# Side-chain swaps in a minibinder against a Cache domain protein

The target is a type 2 Cache domain protein from Thermodesulfobacteriota: MKKIFATLALLCLSAGLATAQEQATIQEVYEKVQAAAAVLEQLGPEGLAAFNDPKGEFVWKDSYVFVIDCQKGEVVAHPNAKIIGDKLAQSKDKPGDIRPPKALGLEMCRAAENPNGIWIDYYWEKLGSDKPQRKISFCIAVAGQPFTAVAGIYDQTTSLDELNKGAKAK

The starting design is a 67-residue minibinder: GMTLEEEFAAAVRQANREYQGGLGLDADEAPMTPETMREVFRRVKERMPDIPPARFADLAIDAIFSI

The binder's first helix and the long loop after it lie against the target's E125–K131 loop. Its third helix meets target N80 and K82, and its C-terminal tail sits by target Y64, H78 and W124. All structures and binding outcomes here are computer predictions, not measurements.

## Step 1: N16→F and A30→L

Binder N16 hydrogen-bonds to the backbone of target G128, and the backbone of binder A30 bonds to target K126. The double mutant has diminished predicted binding, so the starting design stays.

F16 rests against target L127 and G128 but cannot supply the amide's hydrogen bond. L30 loses the K126 bond and only grazes target Q21, while binder R13 leaves the target loop. These losses probably outweigh the gains, which include a bond from binder Q20 to G128.

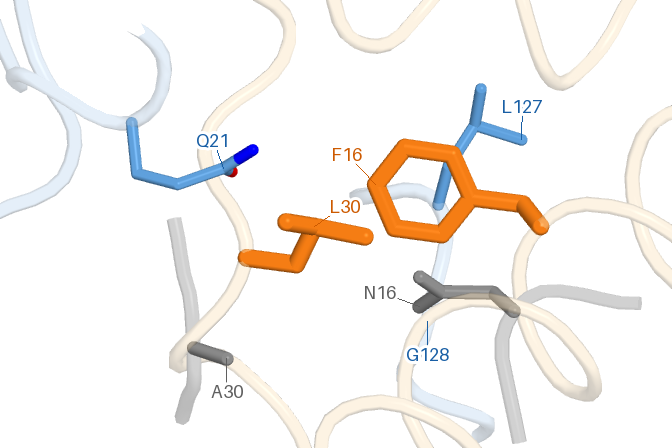
N16→F and A30→L near target Q21, L127 and G128, with old side chains in gray, new ones in orange and target residues in blue. These views use one predicted model apiece and draw its polar contacts as dashes; the discussion ignores those that don't recur across predictions.

## Step 2: R13→Y, F65→L and I67→Y

Binder R13 lies along target G128–D130, and binder F65 rests on target P54, V59, Y64 and P79. Binder I67 touches target F66 and W124. With these swaps, the binder is expected to bind far less avidly, and they are dropped.

The model cannot place this variant reliably, so its contacts are unknown. Leucine may cover the hydrophobic patch less well than phenylalanine, but no single swap can be blamed.

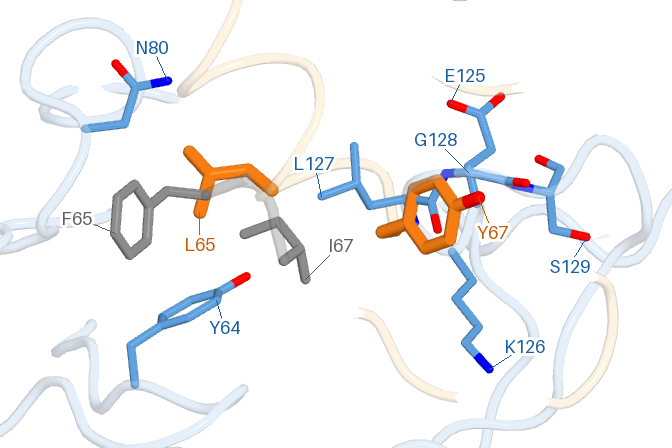
F65→L and I67→Y, overlaid on the earlier pose, with target Y64, N80 and E125–S129.

## Step 3: F41→N, D58→H and I67→Y

Binder F41 brushes target L127, D58 forms a salt bridge with target K82, and I67 leans on target W124. Grafting these swaps onto the starting design greatly loosens its predicted grip, and none is kept.

No dependable pose emerges. Replacing a phenylalanine with asparagine can unsettle a small fold, though whether that applies to F41 is unknown.

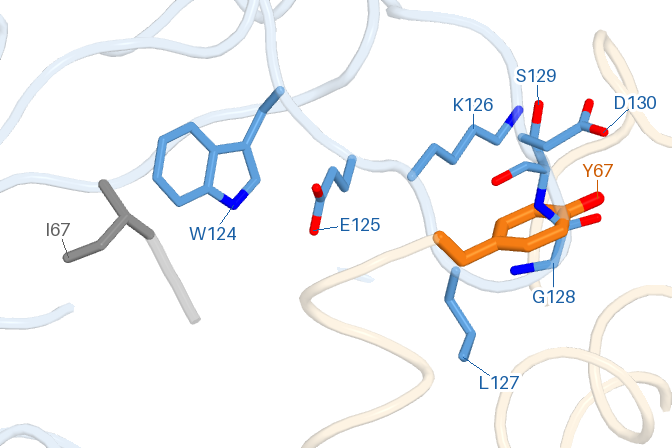
I67→Y, overlaid on the earlier pose, with target W124–D130.

## Step 4: N16→H and D58→Y

Binder N16 bonds to the backbone of target G128, and binder D58 pairs with target K82. The variant is predicted to rank far below the starting design as a binder and is set aside.

Its placement is uncertain. Both swaps put rings where compact polar groups made contacts, which may disturb the fit.

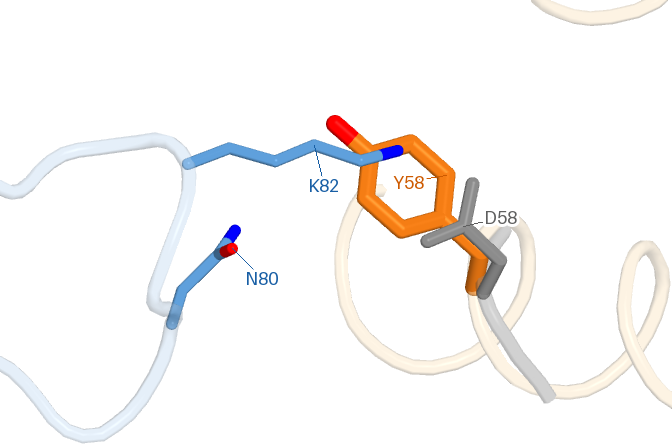
D58→Y, overlaid on the earlier pose, with target N80 and K82.

## Step 5: P34→T, F41→Y and I61→V

Binder P34 rests on target K61, F41 is at the edge of target L127, and I61 touches target P54 and N80. Predicted binding is diminished in this mutant, so the starting design remains.

The pose shifts. T34 leaves K61, V61 keeps N80 but loses P54, and Y41 still only skims L127. Binder R17 gains a salt bridge to target D130, which apparently does not make up for the thinner packing.

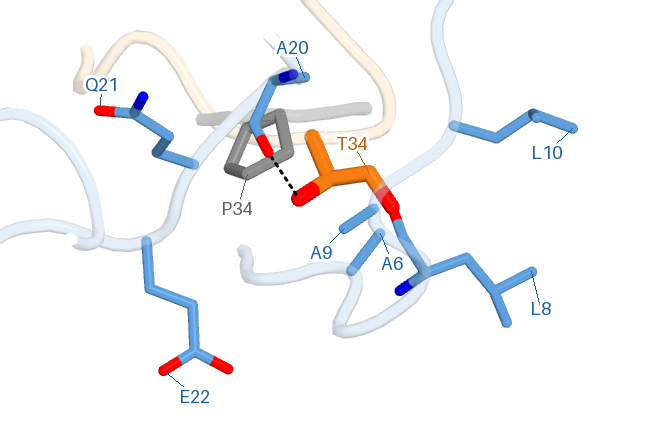
P34→T, with the old binder overlaid on the new pose, near target A20, Q21 and E22.

## Step 6: A30→Y, I64→D and I67→F

The backbone of binder A30 bonds to target K126. Binder I64 lightly touches target Y64 and L127, and I67 contacts target F66 and W124. With these swaps, the binder is expected to bind much less avidly, and they are discarded.

The model settles on no trustworthy arrangement. An aspartate beside hydrophobic target residues is a plausible liability, although it is not tested alone.

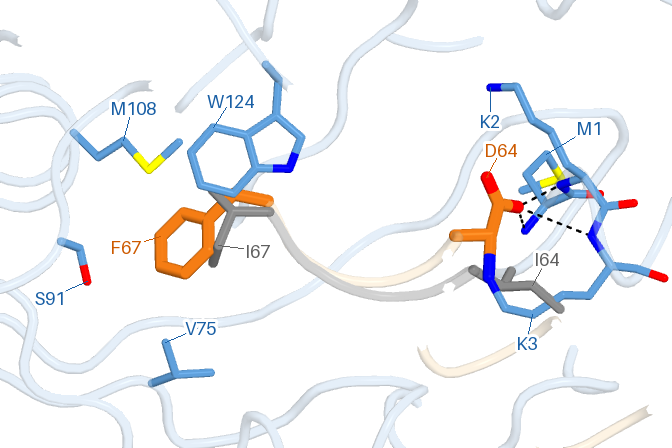
I67→F and I64→D, with target V75, S91, M108 and W124.

## Step 7: N16→E and S66→R

Binder N16 bonds to target G128. Binder S66 bonds to target W124 and, through its backbone, to target Y64 and H78. Adding the pair sharply loosens the modelled grip, and the starting design stands.

The binding mode is unresolved. Arginine may be too large for the space among these rings, and a charged glutamate cannot donate a hydrogen bond as asparagine can.

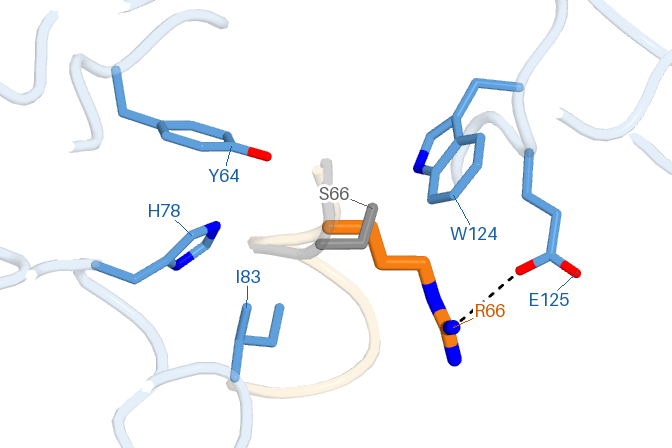
S66→R, with target Y64, H78, I83, W124 and E125.

## Step 8: D28→S, T33→L and A63→Y

Binder D28 bonds to target K126 and S129 and forms a salt bridge with K131. Binder T33 touches target Q21 and E22, while A63 just reaches target L127. This variant ranks far below the starting design in predicted binding and is not kept.

It has no reliable pose. Serine cannot provide the charge that pairs with K131, and the other swaps add bulk, so several causes are possible.

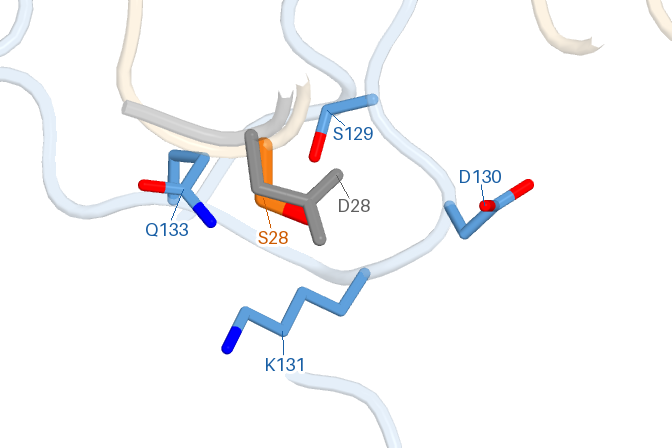
D28→S, with target S129, D130, K131 and Q133.

## Step 9: A9→K, S66→G and I67→Y

Binder A9 has no lasting target contact, S66 bonds to target Y64, H78 and W124, and I67 touches target F66 and W124. The triple mutant shows greatly enhanced predicted binding and becomes the best design so far.

Y67 fills a pocket lined by target F66, V75, I83, L104, M108 and W124. It hydrogen-bonds to target D86 and S91, and its backbone bonds to Y122 and K135. A hydrophobic pocket with such polar partners suits a ring tipped with a hydroxyl.

G66 gives up the W124 bond but keeps the backbone bonds to Y64 and H78. K9 forms a salt bridge with target E125 and binder R17 forms one with target D130, while binder D58 lets go of target K82.

I67→Y also appears in steps 2 and 3, with S66 in place and different accompanying swaps. Glycine may free the tail to seat the ring, or those earlier swaps may have masked a benefit. The credit cannot be divided.

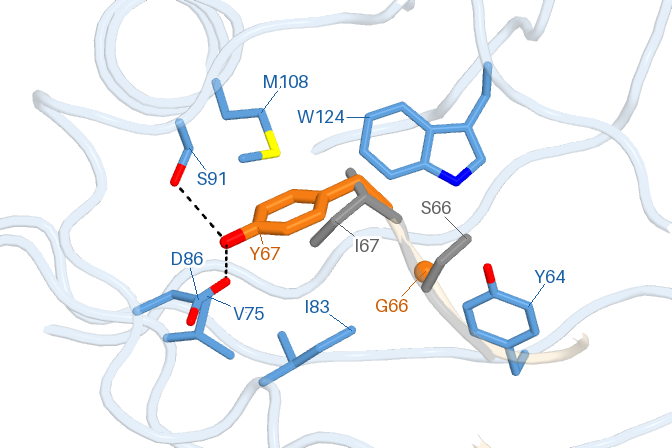
I67→Y and S66→G, with target Y64, V75, I83, D86, S91, M108 and W124.

## Step 10: V12→E, R17→M and D28→S

Binder V12 rests on target L127, R17 pairs with target D130, and D28 ties into the same loop, including K131. With these swaps, the binder is predicted to bind far less avidly, so the step 9 design stays.

The model finds no convincing pose. Removing salt bridges while setting a charge beside L127 plausibly undermines the hold on this loop.

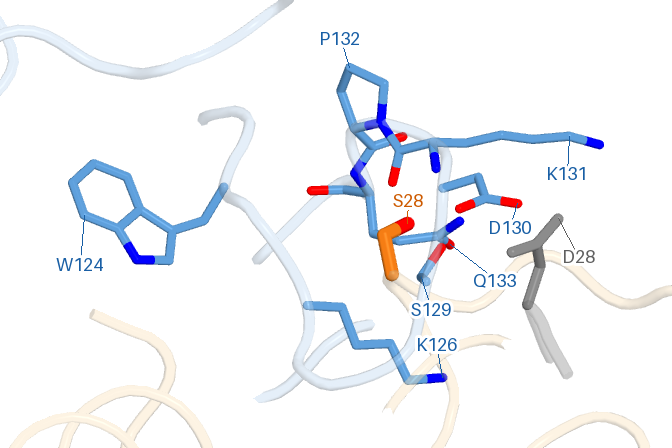
D28→S, overlaid on the earlier pose, with target K126 and S129–Q133.

## Step 11: D28→L and E29→D

Binder D28 bonds to target K126, S129 and the D130 backbone, and pairs with K131. Binder E29 makes only glancing contact with K126. Grafting both swaps onto the best design so far loosens its computed grip, and they are dropped.

L28 keeps the backbone bond to K126 and lies against K131 and Q133, but the other hydrogen bonds and the salt bridge disappear. D29 behaves much like E29, so the lost carboxylate at 28 is the likelier cause.

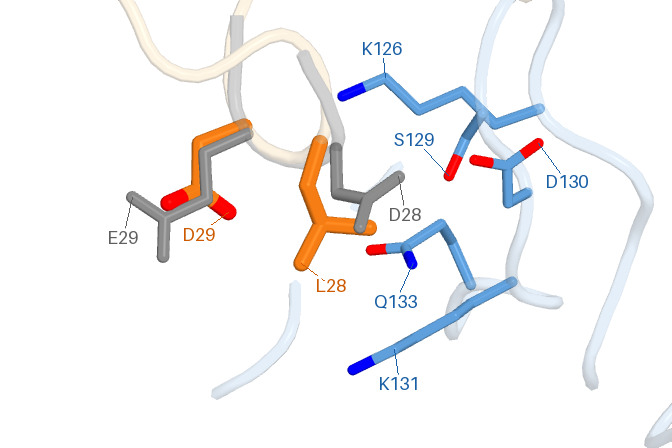
D28→L and E29→D, with target K126, S129, D130, K131 and Q133.

## Step 12: R17→E and F65→I

Binder R17 pairs with target D130, and binder F65 covers target P54, V59, Y64 and P79. The variant is expected to rank far below the best design so far as a binder and is discarded.

Its position on the target is uncertain. Glutamate would be expected to repel D130, and branched isoleucine may fit the patch less well than a flat ring.

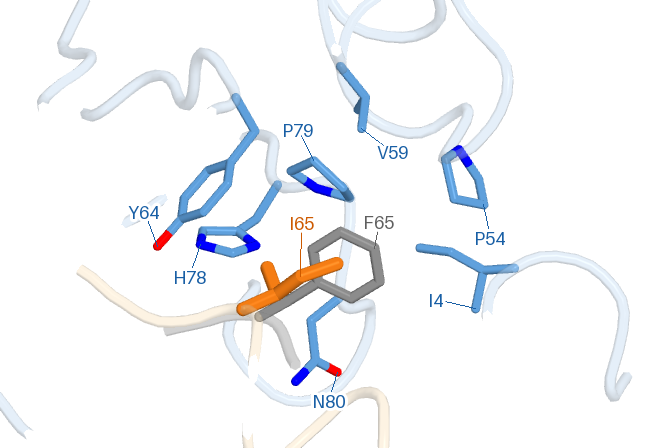
F65→I, with target P54, V59, Y64, H78, P79 and N80.

## Step 13: R17→S, D62→L and Y67→L

Binder R17 pairs with target D130, binder D62 engages target N80 and K82, and Y67 occupies the pocket. Predicted binding is greatly diminished in this mutant, leaving the step 9 design in place.

No firm pose results. Each swap removes a group used for salt bridges or hydrogen bonds, so any of them could be responsible.

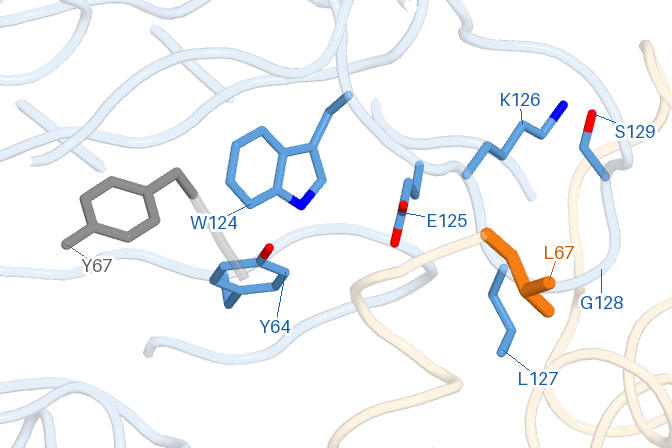
Y67→L, overlaid on the earlier pose, with target Y64 and W124–S129.

## Step 14: E7→R and A60→Q

Binder E7, in the first helix, and A60, in the third, make no persistent contact with the target. With these swaps, the binder is predicted to bind more avidly, and the variant becomes the best design so far.

Neither R7 nor Q60 contacts the target steadily, so the contacts do not explain the gain. An effect on the binder's fold or net charge is possible.

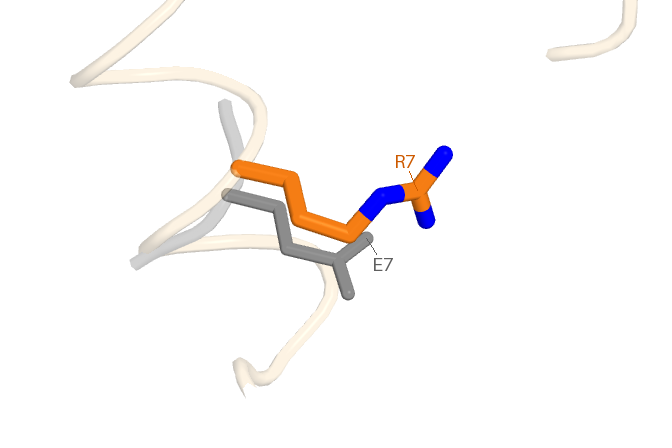
E7→R, with no target residue near enough to be drawn.

## Step 15: L25→F, F65→Y and Y67→F

Binder L25 has no regular target contact, F65 lies on the patch around target P54, and Y67 bonds to target D86 and S91 within the pocket. Adding these swaps loosens the predicted grip, so the step 14 design remains.

F25 stays clear of the target, and Y65 keeps the contacts of F65. F67 still occupies the pocket and keeps its backbone bonds, but loses the bonds to D86 and S91. The missing hydroxyl is the most likely explanation, though that swap is not isolated.

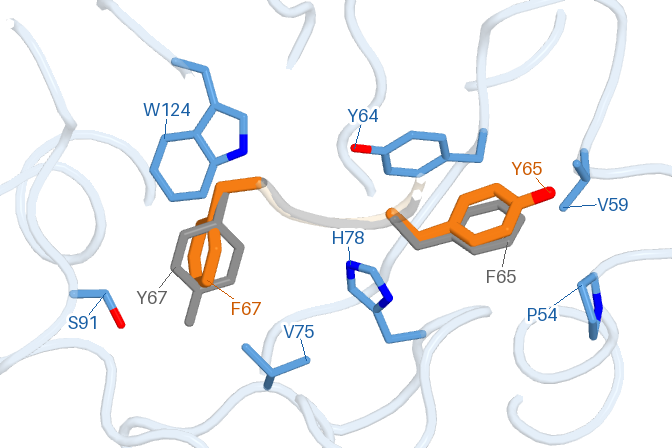
Y67→F and F65→Y, with target P54, V59, Y64, V75, H78, S91 and W124.

## Step 16: L25→A and P34→E

Binder L25 makes no stable target contact, and P34 rests on target K61. This variant is predicted to rank alongside the best design so far as a binder and does not replace it.

Neither new residue holds a target contact, and E34 forms no lasting salt bridge with K61. Both positions appear peripheral, which suggests that losing the K61 contact is not by itself what hurt in step 5.

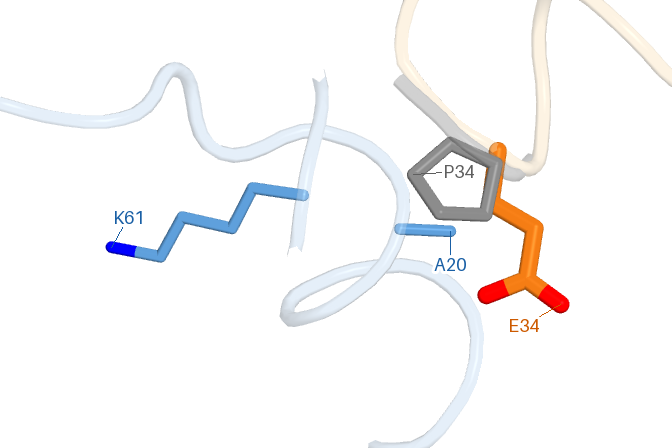
P34→E, with target A20 and K61.

## The overall best design

The step 14 design is the best overall, carrying E7→R, A9→K, A60→Q, S66→G and I67→Y. Its predicted binding is far better than that of the start, and its interface is modelled with confidence.

Its sequence is: GMTLEERFKAAVRQANREYQGGLGLDADEAPMTPETMREVFRRVKERMPDIPPARFADLQIDAIFGY

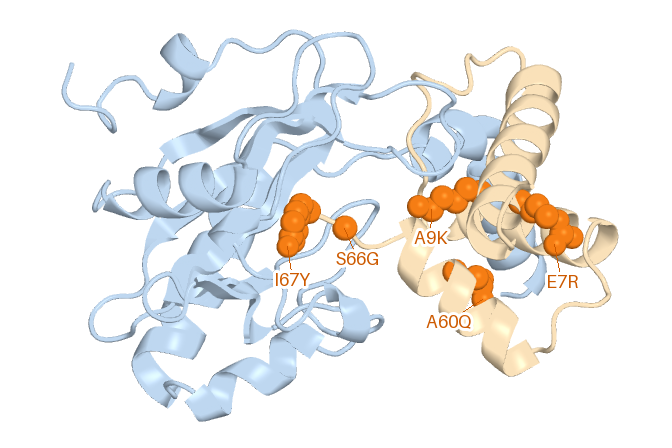
The final complex, with the target in pale blue, the binder in pale orange and side chains that differ from the start as orange spheres.

## What this target wants from a binder

The predictions favor a tail that ends in a tyrosine at binder position 67, with its ring in the pocket by target F66 and W124 and its hydroxyl toward D86 and S91. It does well with glycine at 66 and an aromatic ring at 65 over target P54, V59, Y64 and P79. Next to the tail, binder I61 packs against P54, and D62 supplies a carboxylate for target N80 and K82.

Along the target's E125–K131 loop, the predictions favor complementary chemistry. Binder K9 faces E125, R13 and R17 face D130, and D28 engages S129 and K131. Binder N16 bonds to the G128 backbone, while hydrophobic V12, M32, M37 and F41 surround L127.

Changes to avoid include aliphatic replacements at 65, arginine at 66, and removal of the hydroxyl at 67, the amide at 16 or the charges at 17, 28 and 62. Positions 25 and 34 appear more tolerant. Because every step combines swaps, these preferences are inferred from groups of changes.